The target is a surface-adhesin protein E-like domain-containing protein from Cyanobacteriota.

Target sequence: MNLIKYSAALLSSAVLLTANGAIAQSAQWTRITENSVKDRFFVDASSVQRNGSIVWYWEYREFPEANNALLDVKVDQPVHGAVMRWSADCSNGSQRLRKVNAYTTNRKLIQKFDYGNDGMLIQPKAGSSTRKVMEYVCQLPQKR

Starting minibinder: MDDDDAIRFLEDELSSIISSDDRTEEEIALELRSLLRAVAAASKGNKKGQKLLGKILIAYFQYV

Predicted structure:
Amino acid sequence: MNLIKYSAALLSSAVLLTANGAIAQSAQWTRITENSVKDRFFVDASSVQRNGSIVWYWEYREFPEANNALLDVKVDQPVHGAVMRWSADCSNGSQRLRKVNAYTTNRKLIQKFDYGNDGMLIQPKAGSSTRKVMEYVCQLPQKR
Amino acid sequence: MDDDDAIRFLEDELSSIISSDDRTEEEIALELRSLLRAVAAASKGNKKGQKLLGKILIAYFQYV
């Protein structure tokens, strides 16, 4: 048995995942919550990275009604899905939106947005779906 | 209505939505989504409108 999976796979997976849009191929989407208009909120628990109180994670949101308003720029196609990257500070309950990949029907990519350090910083309200997802990832046992 | 009056009106709408005692967080989020569409349509070429759009978007993500 090769230990290559531990060392080489991590390095190769990181490179390959970055190159191939890792969210779509390797994601294990866990449904966390659904709101009253049937928006669905998923996390890829296997992609969660923790550094101290800061947790980086990928979220997928699915919208039965088009939700173009979640973007700060106009796009011409109806947005029915969004893969989002967040960094959450589990010590104070804030999180920053780092990336959005917007999808139309049948999960066809519309556009990718990379906000980096300029992304919105939010404090999700207690009881919101956004808060439930953040609490889920903050409470996950982190693999080394 | 001039631009400053329109912006004050939309700011008052935002404050009314988020201060509501009779709405759930989900209902607030849906009203904020509707407000975002209205502000986006009205705020072209208006720096104050664009700042308000960002403020509403932050609120939307906090409540959804």

All structures and binding effects described here are computed predictions, and none has been measured.

The first round makes I58E, which ranks lower than the starting design, our initial reference. On the binder's third helix, isoleucine and glutamate both rest against target M120. Since the contact survives, the likely cost is putting a charge beside a nonpolar methionine.

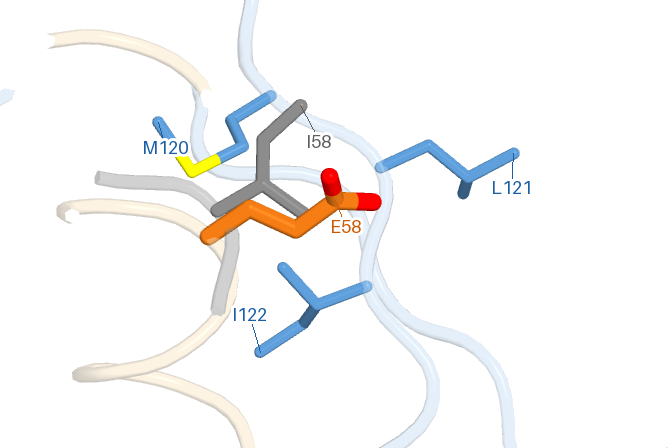
I58E near target M120, L121 and I122, with the old side chain gray, the new one orange and target residues blue. Only one of the repeated predictions is pictured each time, with dashes for its possible hydrogen bonds; the text follows the consensus of the predictions, so the two can differ.

With Y63Q, the modelled interface deteriorates sharply. The tyrosine lies against target K125, whereas glutamine only grazes K125 and I122. The pose shifts, and binder L57 and I58 both lose target M120. A ring along the lysine's aliphatic stem may help hold the end of helix 3 in place.

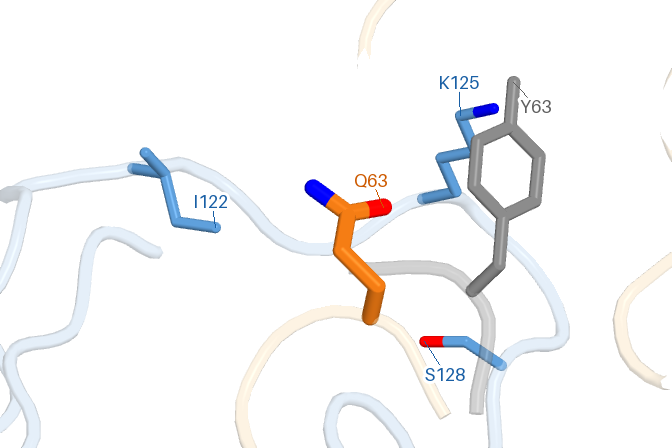
Y63Q beside target I122, K125 and S128.

E25R+E26D+Q62I comes out far behind in the prediction. In the reference, binder E26 hydrogen-bonds to target S36, Q62 bonds to the backbone of target Q123 and K125, and E25 is peripheral. The variant cannot be placed reliably, so we have no new contacts to read and cannot blame any single replacement.

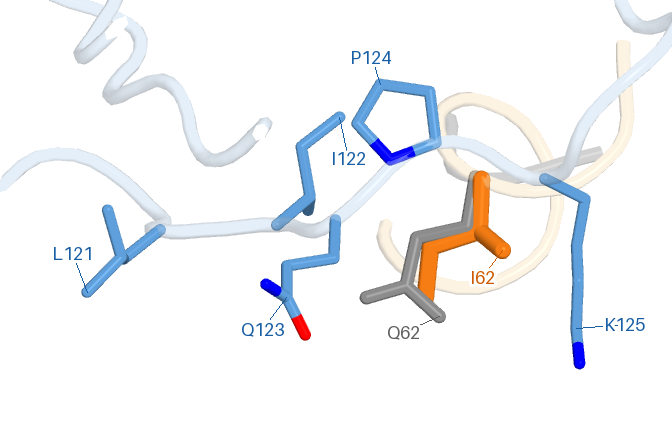
Q62I along the target segment from L121 to K125.

L57A is predicted to be harmful. The leucine reaches from helix 3 to target L70, D72 and M120, while alanine just brushes M120. In this background, the lost packing probably goes uncompensated.

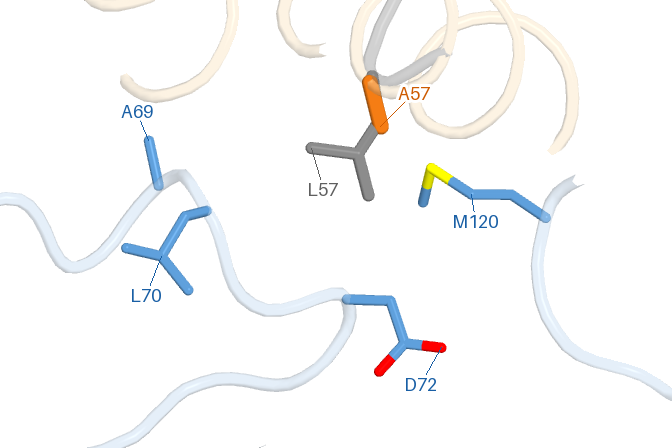
L57A among target A69, L70, D72 and M120.

G54K+F61L ranks higher and becomes the reference. Binder K54 reaches target M120, where glycine had no consistent partner. Binder L61 gives up the phenylalanine's contacts with target R61, M84 and W86, but keeps M120, I122 and a backbone hydrogen bond to T130. The gain could come from extra cover over the methionine, an easier fit for leucine, or both.

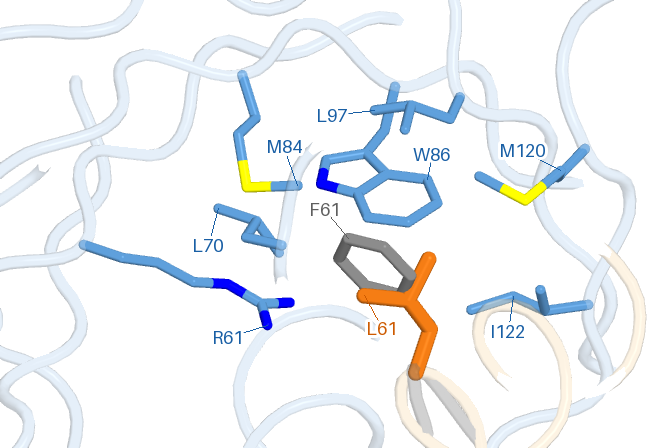
F61L facing target R61, M84, W86, M120 and I122.

E25F+L53F+I58T leaves the ranking about where it was, and is not kept. Binder F25 settles against target K125, which glutamate hardly reached, and F53 adds target L71 to the existing D72 contact. Threonine at 58, however, only skims target M120. Gains from the rings may offset that loss.

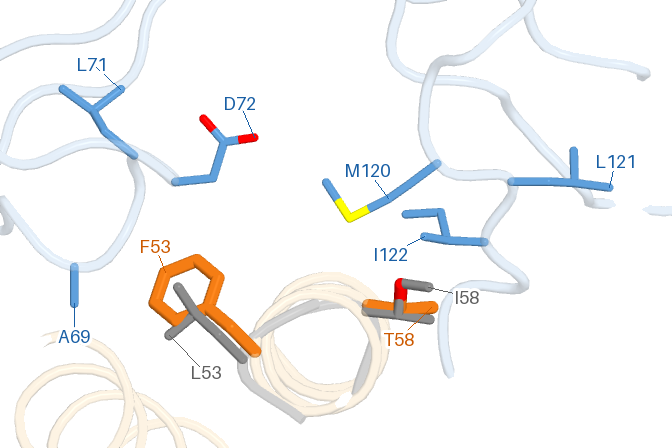
I58T and L53F with target L71, D72, M120 and I122.

E26K+Q50H is less likely to bind, by the model. Lysine on helix 2 still touches target S36 but loses the glutamate's hydrogen bonds to its side chain and backbone, and binder V64 loses a bond to target T130. Position 50 stays at the fringe of target D72. Exchanging an acceptor for a donor at 26 is the more plausible cause, though it is not isolated.

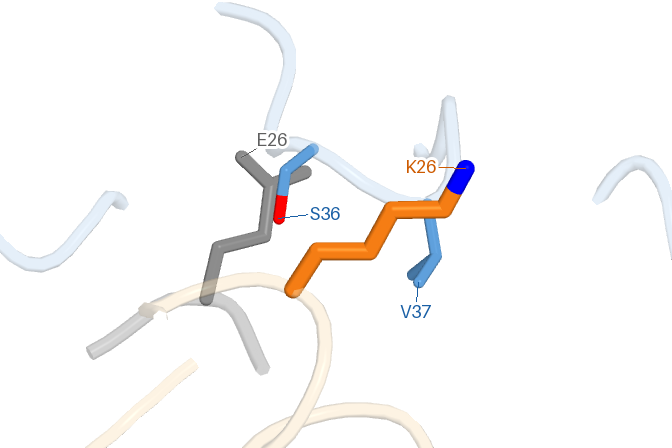
E26K near target S36 and V37, with the old binder laid onto the new pose.

A40G is predicted to be harmless, and the reference stays as it is. Neither residue at this helix 2 position engages the target consistently. Binder R33 picks up a contact with target N67, to no evident benefit.

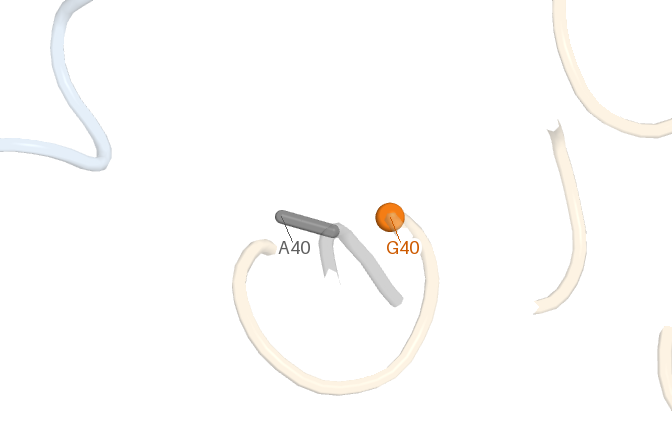
A40G, with no target residue close enough to draw.

L61W+Q62N ranks far lower. Tryptophan spreads beyond the leucine's footprint onto target R61, L70, M84 and W86, yet the backbone bonds from binder positions 61 and 64 to target T130 disappear. Asparagine keeps the glutamine's hydrogen bonds but loses target I122, and binder K54 leaves target M120. Perhaps the bulky ring, the shorter amide or both unseat the end of the helix.

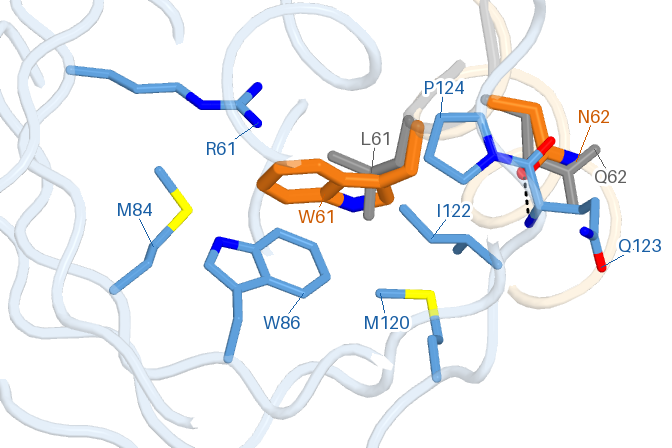
L61W and Q62N against target M84, W86, M120, I122 and Q123.

With A29I+A40G+L57A the modelled interface improves, and all three replacements are carried forward. Binder I29 reaches target N35 and V37, which alanine did not, while E25 and the E26 backbone take over hydrogen bonding to target S36. Binder G40 remains out of contact, and A57 retains only target M120. Alone, A40G was neutral and L57A was harmful in the starting design, so the new nonpolar contact at 29 is a reasonable suspect, but the result belongs to the combination.

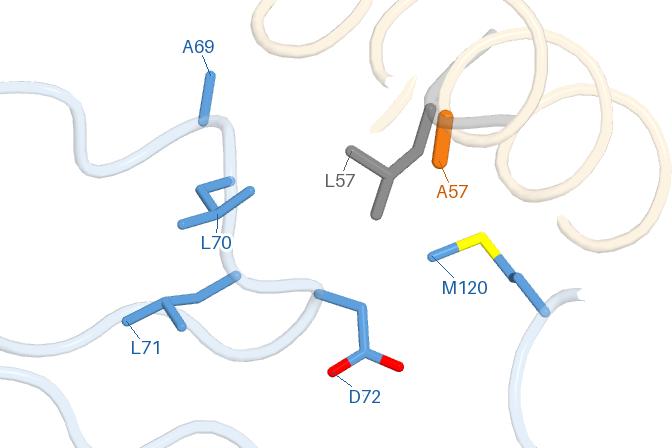
L57A beside target L70, L71, D72 and M120.

L61V+Q62Y+V64Q falls far behind the new reference in the prediction. Binder V61 trades target M120 and I122 for M84, W86 and L97. Tyrosine at 62 loses the bonds to target Q123 and K125, its backbone bonding to T130 instead, and Q64 bonds to target N67 in place of N35 and S129. The binder's C-terminus appears to have slipped out of register.

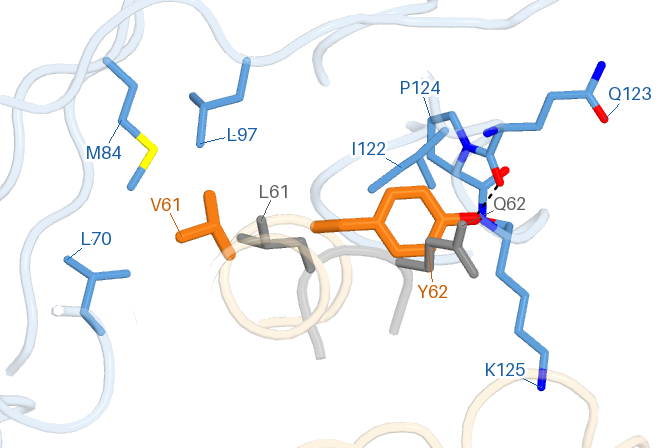
L61V and Q62Y with target L70, M84, L97 and I122 through K125.

The model finds I29E+R33T less likely to bind. Glutamate gives up the isoleucine's contacts with target N35 and V37 and bonds to S36, while binder E25 and E26 lose their bonds to that serine. Threonine forfeits the salt bridge from binder R33 to target D39. A new bridge between binder R37 and target E65 apparently does not repay these losses.

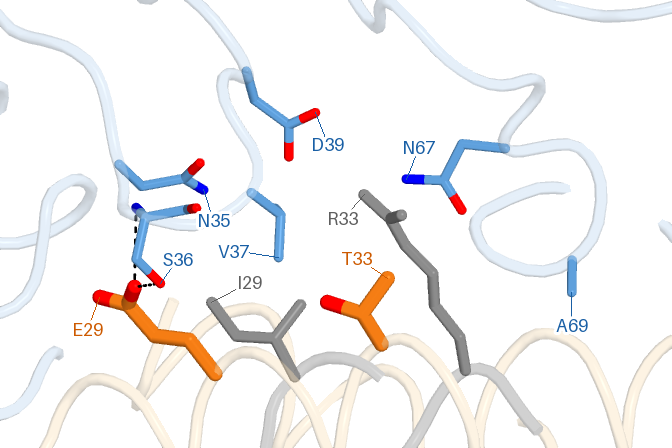
I29E and R33T opposite target N35, S36, V37 and D39.

D12A makes no real difference to the ranking and is not adopted. The position is on helix 1, with no lasting target contact before or after, although binder I58 now also meets target I122.

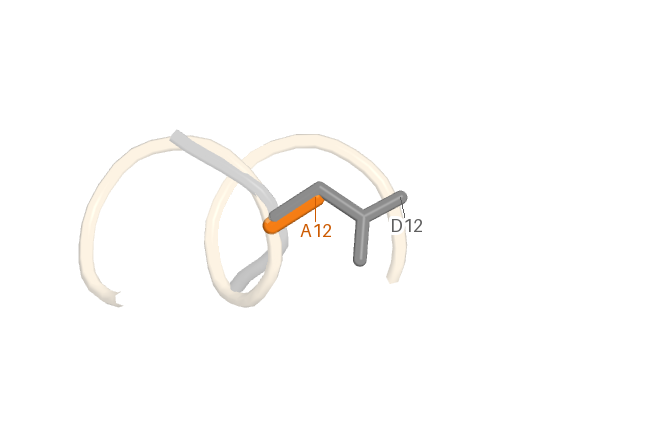
D12A, with no target residue within drawing distance.

Under R33I+I58H+Q62Y, the modelled interface deteriorates. Isoleucine at 33 touches target N67 but cannot pair with D39. Histidine keeps target M120 and adds I122 and a bond to the L121 backbone. Tyrosine holds the main-chain link to target K125 but loses I122 and Q123, and binder L61 loses its bond to target T130. The lost polar interactions probably outweigh the additions.

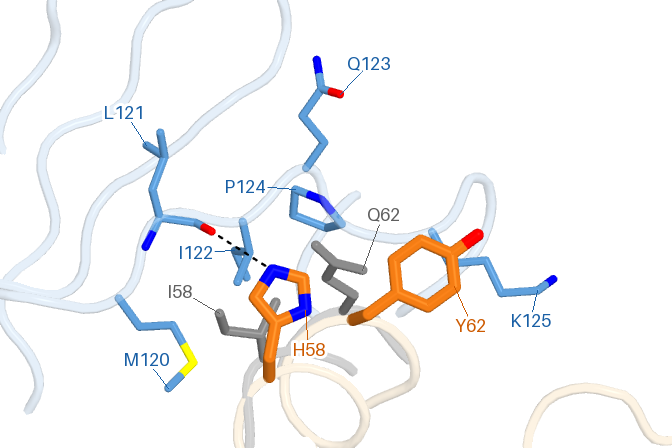
Q62Y and I58H along target M120 through K125.

E26D+K54G+V64A ranks lower. Aspartate keeps the backbone bond to target S36 but loses V37, and glycine all but abandons target M120. Alanine still pairs with the backbone of target S129, exchanging N35 for T130. Each side chain is shorter, so reduced packing is a plausible explanation, consistent with a useful role for binder K54 without proving one.

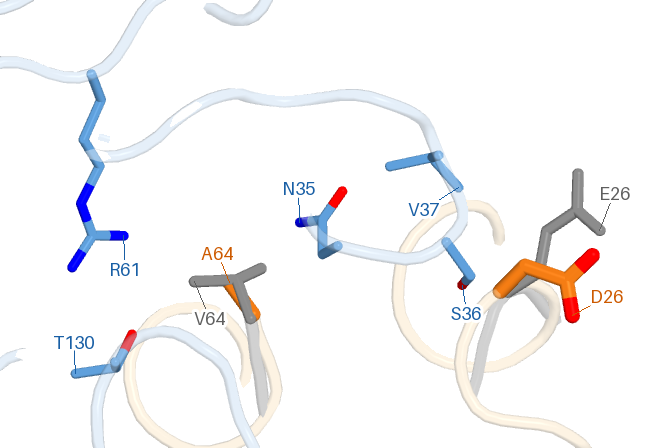
V64A and E26D near target N35, S36, V37 and T130.

L36S is predicted to be helpful and joins the reference. Serine on helix 2 touches target A69, just as leucine did. Elsewhere, binder R33 gains packing and a hydrogen bond with target N67, binder L53 reaches target V73, and binder I29 loses target N35. The smaller, polar side chain may let the target loop around A69 settle more closely against the binder.

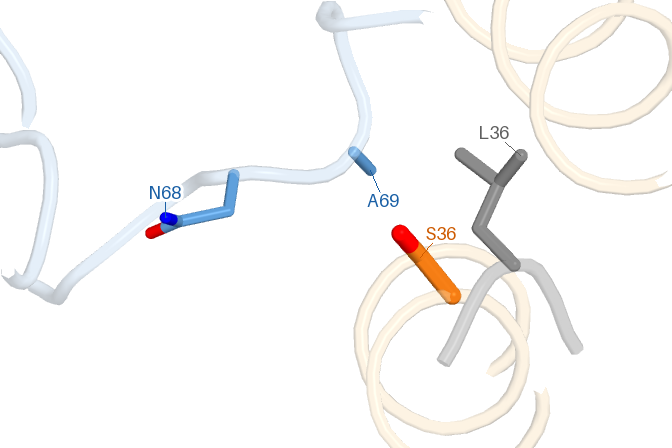
Binder L36S next to target N68 and A69.

A57R comes out behind in the prediction. Arginine keeps the alanine's contacts with target L70 and M120, adding a salt bridge to D72 and hydrogen bonds to Y115 and the L70 backbone. Meanwhile, binder L53 loses target V73, and binder Y60 loses its packing against target N67. The contacts alone do not explain the result, though confining and desolvating a long charged side chain may cost more than its bonds return.

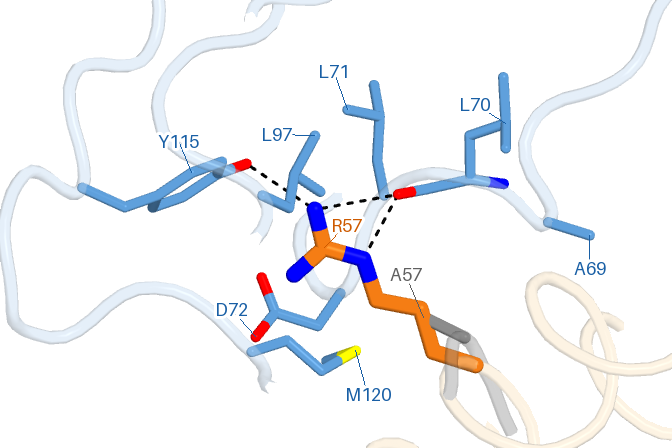
A57R among target L70, D72, Y115 and M120.

Y63H ranks about level with the reference, so tyrosine stays. Histidine lies against target K125 as tyrosine does. Given the large drop with glutamine earlier, this suggests that a flat ring matters here more than the tyrosine hydroxyl.

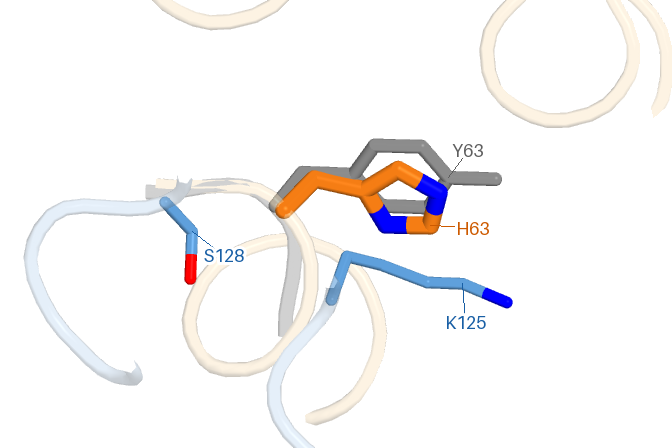
Y63H beside target K125 and S128.

The best design overall is A29I+L36S+A40G+G54K+L57A+F61L, which ranks far higher than the start and has a confidently predicted interface.

Final sequence: MDDDDAIRFLEDELSSIISSDDRTEEEIILELRSLSRAVGAASKGNKKGQKLLKKIAIAYLQYV

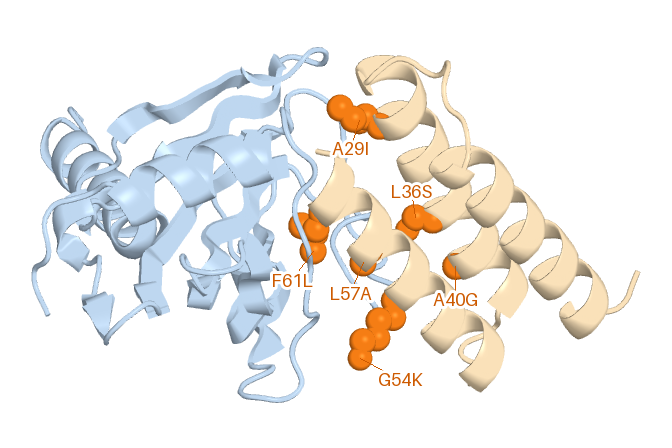
The whole final complex, with the target pale blue, the binder pale orange and side chains that differ from the start as orange spheres.

The predictions favor a binder whose third helix covers target M120 with nonpolar surface, supplied here by A57, I58, L61 and probably the stem of K54. Glutamate at 58 and arginine at 57 are disfavored, and the value of alanine at 57 seems to depend on its background. At the C-terminus, they favor leucine at 61, glutamine at 62 bonding to the target Q123 backbone, a ring at 63 against target K125, and main-chain bonds from V64 to target S129 and T130. Every design replacing Q62 ranks lower, as do those with tryptophan or valine at 61, though all carry other replacements.

On helix 2, the favored arrangement has glutamates at 25 and 26 beside target S36, nonpolar residues at 29 and 30 against target V37, arginine at 33 linking target D39 and N67, and a small serine at 36 facing target A69. Throughout, the predictions argue against larger side chains that add contacts at the expense of backbone hydrogen bonds or their neighbors' packing.